Student: The target is an HTH lysR-type domain-containing protein from Saccharospirillaceae.

Target sequence: MIDLNLYRVFDAVYRERNLTLAGRRLGVSQPAVSNALGRLRSHYNDPLFIRRGREMRPTALAERIVPTVQQALMMLGETLEPGR

Starting nanobody, numbered sequentially along the chain: QVQLVESGGGLVQAGGSLRLSCAASGRTSSIILMGWFRQAPGKEREFVAAISSSGGSTYYADSVKGRFTISRDNAKNTVYLQMNSLKPEDTAVYYCAALVVIRPSSGKPGLDMYWGQGTQVTVSS

The two are predicted to dock like this:
């Protein structure tokens, strides 16, 4: 059910703070981004990102998991900076 | 709440093969990625290979592509690393790792990496 692709979307939303821009970064539609985020929210029982104006702000839980997400993606060569 | 136990390490001559196994137990449905890292004496731990729980996508470090194959037996919650054409530079302790989702019902929610105890692989020239 939950998989690494959901965390790729999570990382893009974190970096862009905007669902439309996250979709552009990943080459997918904003509804696809919203759907993936919704799945993560359901698993964590946490919004992960809260809309404030046009910006999506991370929750405390989102901030806590970001380092592990980014480390995992970097190790797999799926981020801009594979350097350690 | 995930335990990982490696097996299959040993001594092998260059050009030979070994198959490592990593059996996962505990809350294995929360694992989203399993894989292998290795650490040679005096060196940093480095990524070797990984396989996703969903879709079975595989990932390999450039140094092992074409020689190593990662696979999974879902029924046994076990991941395998088939290592062919082994070289002395493959000598290292090989660690199994799992990326695990920690749900609210399971403790402090998050995303954590779990590690096995390691198994020694020694490739003699």
């Amino acid at each position: 059910m939950i998989d690494l692709n959901l965390y790729r979307v999570f990382d893009a939303v974190y970096r862009e703070r905007n669902l439309t821009l996250a979709g552009r970064r990943l080459g997918v539609s904003q509804p696809a981004v919203s759907n993936a985020l919704g799945r993560l929210r359901s698993h964590y029982n946490d919004p992960l990102f809260i809309r404030r104006g046009r910006e999506m702000r991370p929750t405390a839980l989102a901030e806590r998991i970001v380092p592990t997400v980014q480390q995992a993606l970097m190790m797999l060569g799926e981020t801009l900076e594979p350097g350690r | 709440q995930v335990q990982l136990v490696e097996s299959g390490g040993g001594l092998v001559q260059a050009g030979g093969s070994l198959r490592l196994s990593c059996a996962a137990s505990g809350r294995t449905s929360s694992i989203i990625l399993m894989g292998w890292f290795r650490q040679a004496p005096g060196k940093e731990r480095e990524f070797v290979a990984a396989i996703s729980s969903s879709g079975g996508s595989t990932y390999y470090a450039d140094s092992v592509k074409g020689r190593f194959t990662i696979s999974r037996d879902n029924a046994k919650n076990t991941v395998y690393l088939q290592m062919n054409s082994l070289k002395p530079e493959d000598t290292a302790v090989y660690y199994c790792a799992a990326l695990v989702v920690i749900r609210p019902s399971s403790g402090k929610p998050g995303l954590d990496m779990y590690w096995g105890q390691g198994t020694q692989v020694t490739v003699s020239s």

Tutor: All structures and binding outcomes here are computed predictions, not experimental measurements.

Student: What does the substitution L111R do in the binder's CDR3?

Tutor: L111 rests against the target's Y7, I65, T68 and V69, with a backbone hydrogen bond to T68. This design ranks far lower than the start, which remains our reference. The model cannot place the variant with confidence. Probably the long, charged arginine does not suit this largely hydrophobic patch.

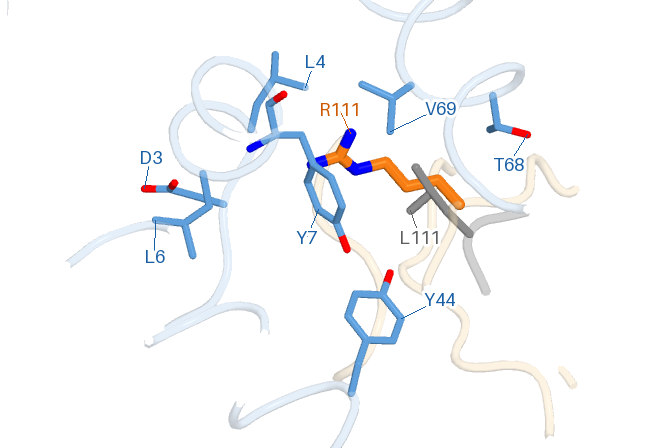
L111R laid onto the earlier pose, with the old side chain gray, the new one orange, and target residues including Y7, T68 and V69 blue. Each close-up shows one of several predicted models, with close polar atoms joined by dashes; the discussion ignores those that don't recur across predictions.

Student: What about S52D, in CDR2?

Tutor: S52 has no consistent contact with the target. The design ranks higher and becomes the reference, so D52 carries forward. The aspartate makes no steady contact either, though the binder's V101 and P104 now pack against target H43. The effect may be indirect; the contacts do not establish its cause.

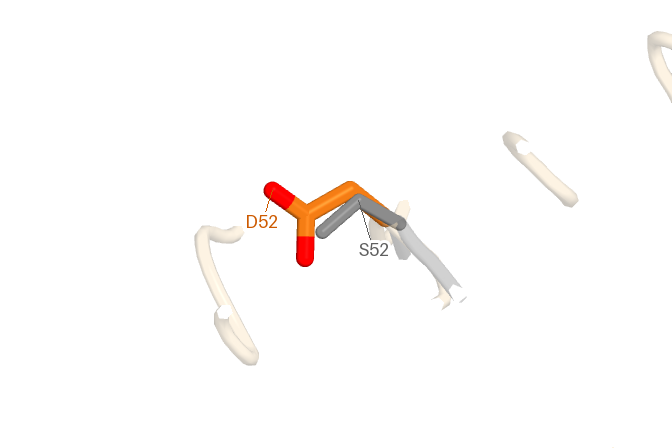
S52D, with no target residue near enough to draw.

Student: How does L33M fare in CDR1?

Tutor: L33 lies against target L76. By the model, this design is much less likely to bind. Methionine meets target L4 instead. Binder Y59 gains target L80 but loses a hydrogen bond to R8, while binder I32 and V101 lose packing on target D3 and Y7, respectively. The longer side chain seems to unsettle the surrounding interface.

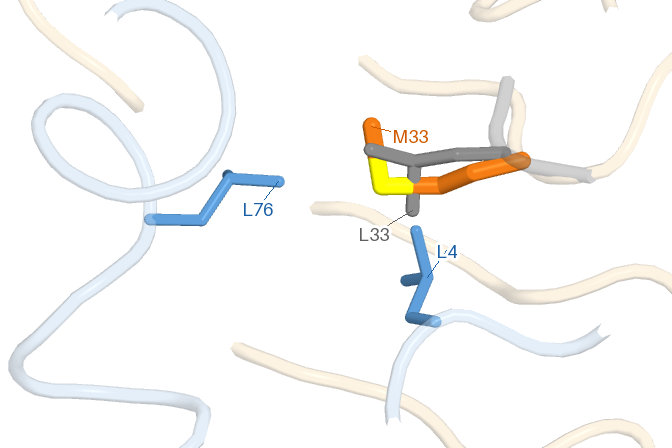
L33M beside target L4 and L76.

Student: And V101T, in CDR3?

Tutor: V101 packs against the target's Y7, H43 and Y44. The design ranks better, making D52 with T101 the new reference. Threonine hydrogen-bonds to those same residues and packs against target I2 and H43, although binder P104 loses its H43 contact. Threonine is about valine's size, so it likely fits the same space while offering a hydroxyl to the polar groups around it.

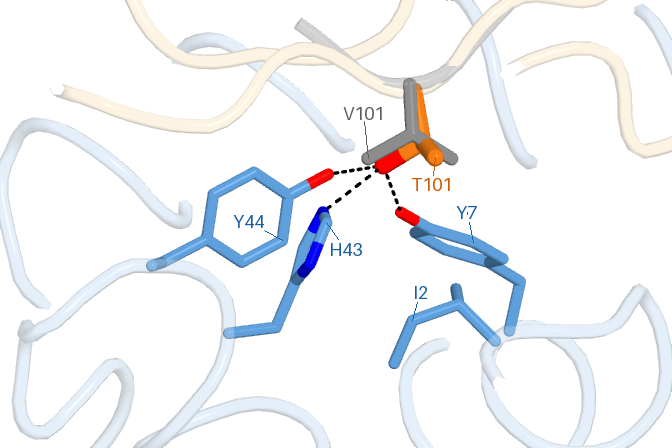
V101T among target I2, Y7, H43 and Y44.

Student: What happens next door with I102L?

Tutor: I102 only grazes target H43 and Y44. The ranking is about the same, and the reference stays. Leucine touches them just as lightly, which suggests that little depends on how this side chain branches.

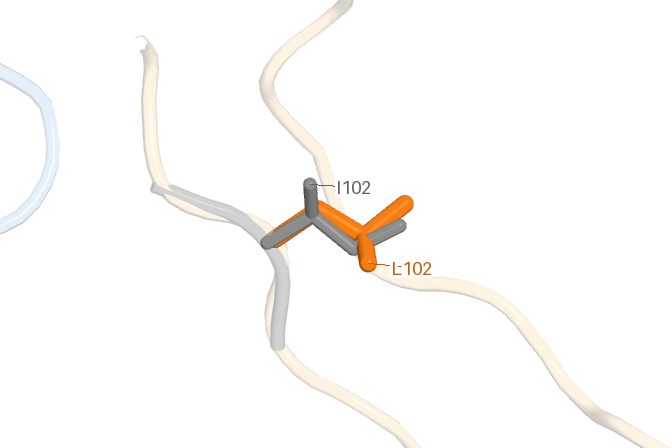
I102L, with no target residue close enough to show.

Student: What does P109T do?

Tutor: P109, in CDR3, sits against target Y44 and L61, and its backbone hydrogen-bonds to R64. The design ranks far worse. Threonine packs against target R64 and I65 instead, and binder T101 loses its packing on H43 and its hydrogen bond to Y44. Proline's ring may hold the loop in a shape that supports those contacts.

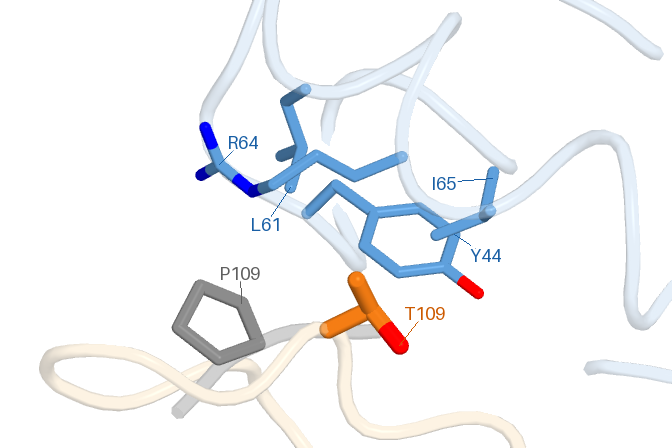
P109T with target Y44, L61, R64 and I65.

Student: Back in CDR1, what about L33K?

Tutor: The reference's L33 contacts target L76. With lysine, the design ranks far lower, and no reliable pose emerges. A charge is probably poorly tolerated against that nonpolar target side chain.

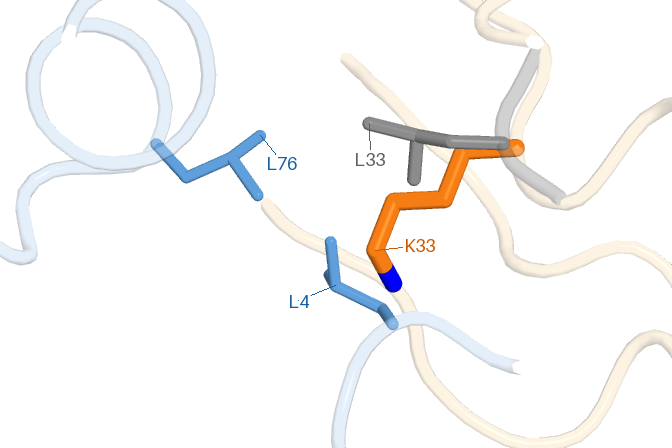
L33K laid onto the earlier pose, near target L4 and L76.

Student: How does L111D compare with the reference?

Tutor: L111 still occupies the patch formed by target Y7, I65, T68 and V69. This design ranks lower. Aspartate keeps only the packing against T68, and the pose shifts: binder I102 engages target Y7, while binder Y59 loses R8 and L76. As with arginine, the likely problem is a charged group replacing a hydrophobic anchor.

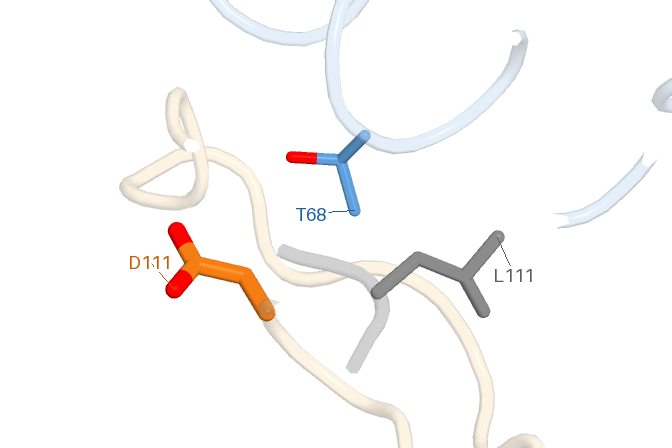
L111D near target T68, with the old binder laid onto the new pose.

Student: What comes of S54F in CDR2?

Tutor: S54 just brushes target M1 and D3. The design ranks about level with the reference and is not kept. Phenylalanine does pack against both, but they lie in the loop at the target's N-terminus, where extra contact may be worth little.

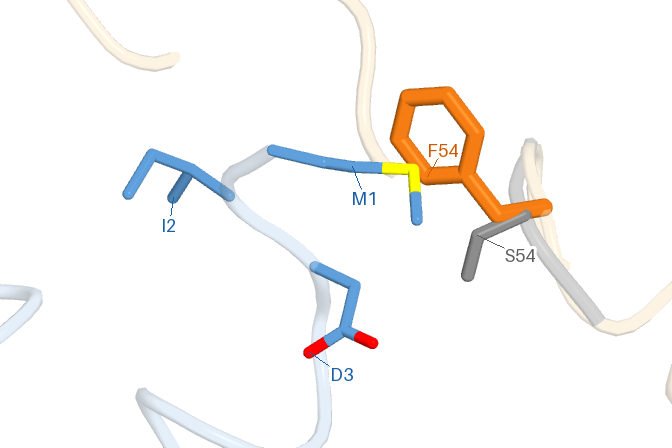
S54F beside target M1, I2 and D3.

Student: And Y59D, also in CDR2?

Tutor: Y59 hydrogen-bonds to target R8 and leans on L76. The model rates this design less likely to bind. Aspartate makes neither contact and sits near the target's negatively charged E78. Binder L33 also loses L76, though contacts form elsewhere with target A72 and M75. Losing tyrosine's interactions probably hurts, and charge repulsion may contribute.

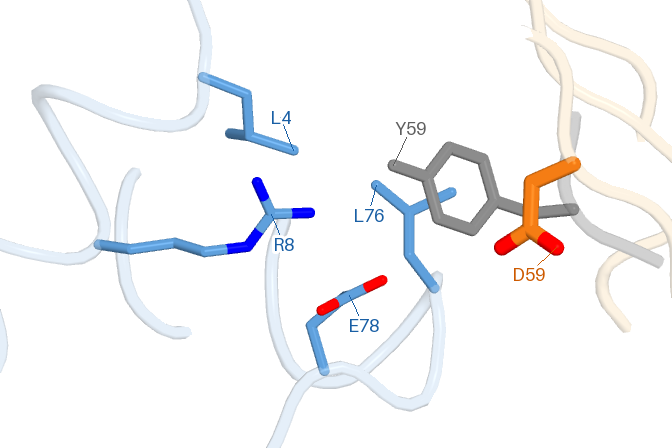
Y59D with target L4, R8, L76 and E78.

Student: What is the result of P109I?

Tutor: P109 provides packing against target Y44 and L61 and a backbone hydrogen bond to R64. The design ranks much worse, and the model finds no convincing placement. Since both polar threonine and nonpolar isoleucine fare badly, proline's shape and backbone constraint seem to matter more than polarity.

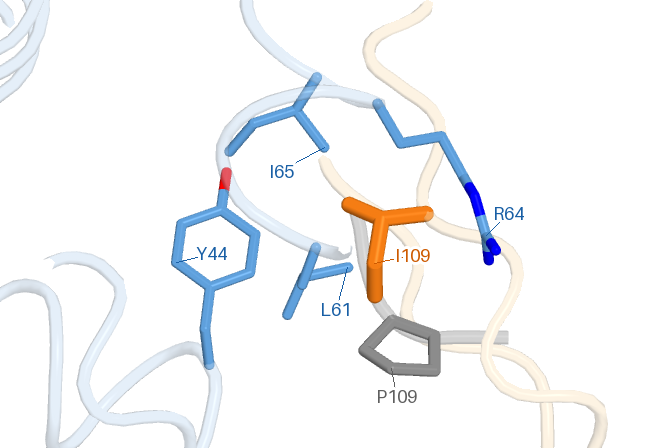
P109I near target Y44, L61, R64 and I65.

Student: What about its neighbor, with G110V?

Tutor: G110 hydrogen-bonds through its backbone to target Y44. With valine, binding is far less likely by the model, and the pose is uncertain. There may be no room for a side chain, or the loop may need backbone angles that glycine adopts most easily.

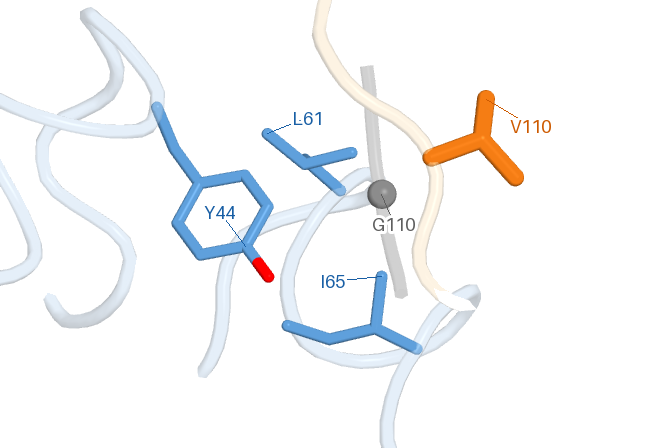
G110V with target Y44, L61 and I65.

Student: How does L33I turn out?

Tutor: L33 packs against target L76. Its isomer ranks lower. Isoleucine only skims target L4 and L76, and binder Y59 loses R8 and L76, despite new contacts with target A72, T79 and L80 across the interface. Together with methionine and lysine, this suggests that the site needs leucine's particular shape as well as its hydrophobicity.

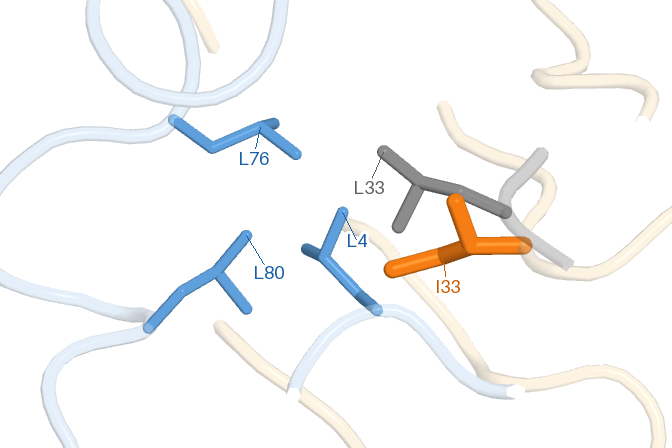
L33I beside target L4, L76 and L80.

Student: What does T101N change?

Tutor: T101 packs against target I2 and H43 and hydrogen-bonds to Y7, H43 and Y44. The design ranks far below the reference. Asparagine retains only the hydrogen bond to H43. Polarity alone is apparently insufficient: threonine probably combines valine's compact, branched fit with a well-placed hydroxyl.

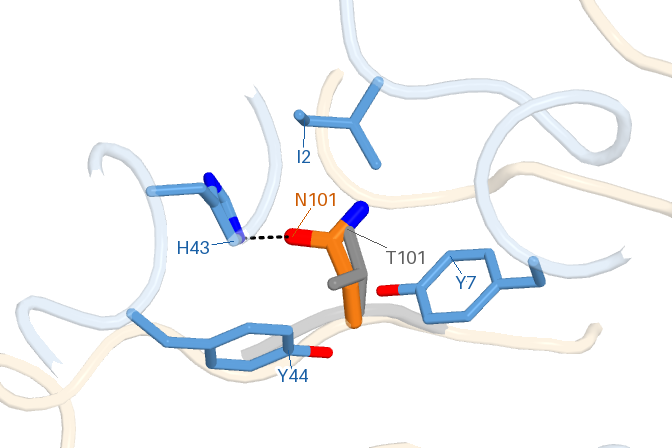
T101N among target I2, Y7, H43 and Y44.

Student: And K108R, in CDR3?

Tutor: K108 lies against target R64, bringing positive charges close together. The ranking is essentially unchanged, so lysine stays. Arginine keeps both the packing and the like-charge pairing, which may explain the tie, although binder I32 loses contact with target I2.

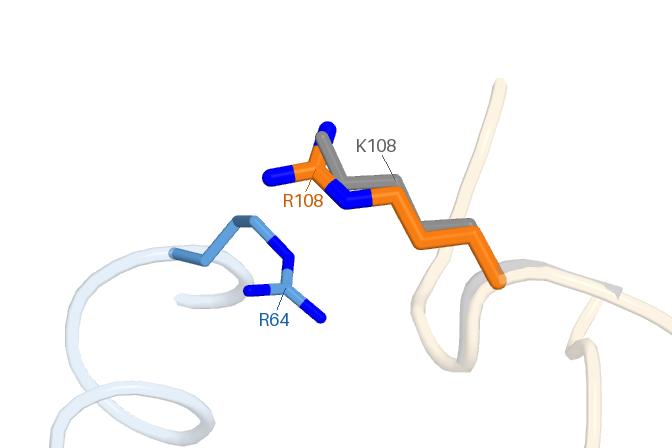
K108R next to target R64.

Student: What happens with D112S?

Tutor: D112, in CDR3, makes only glancing contact with target T68. By the model, the design is about as likely to bind as the reference, which stands. Serine's contact is equally faint, so the charge here seems to contribute little.

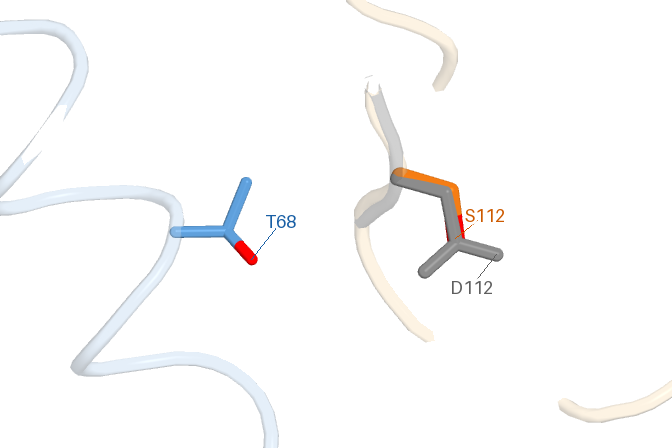
D112S near target T68.

Student: How about S54I?

Tutor: S54 scarcely reaches target M1 and D3. This design ranks about the same, and serine is retained. Isoleucine packs against both residues, as phenylalanine does, again suggesting that covering this end of the target adds little.

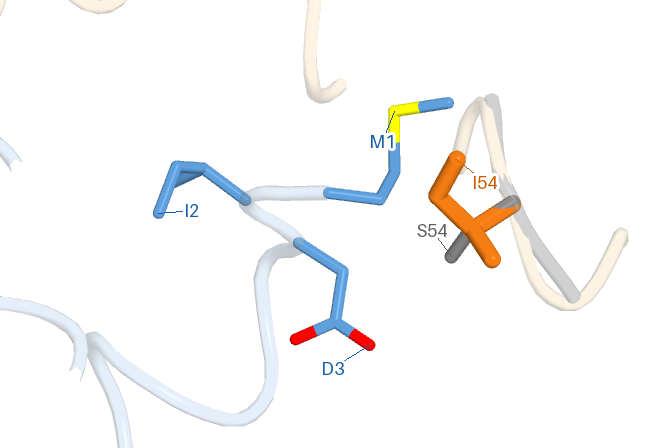
S54I beside target M1, I2 and D3.

Student: What does Y59L do?

Tutor: Y59 links target R8, by a hydrogen bond, with L76, by packing. The design ranks far worse. Leucine touches target L80 instead; binder L33 loses L76, and binder I32 and T101 lose target I2. Like aspartate, leucine probably cannot replace a ring tipped with a hydroxyl, though the contacts do not settle why it costs more.

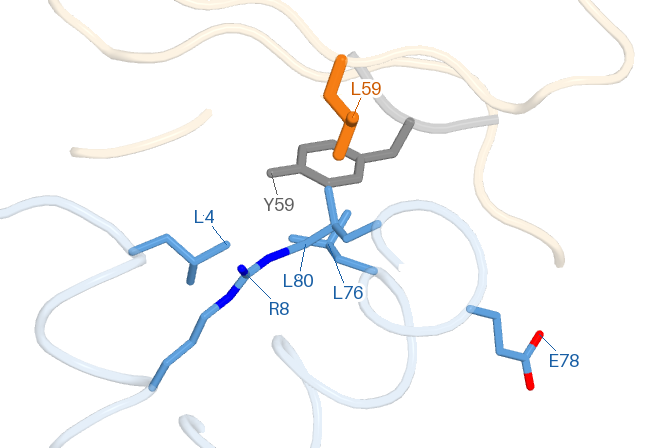
Y59L with target L4, R8, L76, E78 and L80.

Student: Which design is best overall?

Tutor: The one carrying S52D and V101T. It ranks far higher than the start, and its interface is predicted with confidence.

Its sequence is: QVQLVESGGGLVQAGGSLRLSCAASGRTSSIILMGWFRQAPGKEREFVAAIDSSGGSTYYADSVKGRFTISRDNAKNTVYLQMNSLKPEDTAVYYCAALVTIRPSSGKPGLDMYWGQGTQVTVSS

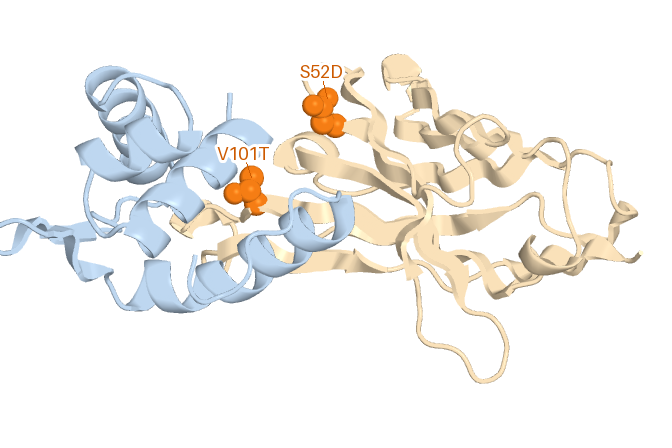
The whole final complex, with the target pale blue, the binder pale orange, and the S52D and V101T side chains as orange spheres.

Student: So what does this target want from a binder?

Tutor: The predictions favor a CDR3 fitted closely to the target's helices. That means threonine at 101 to hydrogen-bond with target Y7, H43 and Y44, proline and glycine at 109 and 110 for backbone bonds to R64 and Y44, and leucine at 111 against Y7, I65, T68 and V69. Outside CDR3, they favor binder L33 and Y59 against target L76, with the tyrosine also reaching R8, and aspartate at 52 for reasons that remain unclear. Binder I32, R103, P104 and the framework's F37 and F47 also make contact, but no substitution tests them.

Binder positions 54, 102, 108 and 112 tolerate the substitutions tried without benefiting. The predictions argue against charges at 33 or 111, replacing the proline or glycine, and giving up the tyrosine at 59. Even chemically similar replacements at 33 and 101 can rank lower, so the favored side chain matches its site in shape as well as polarity.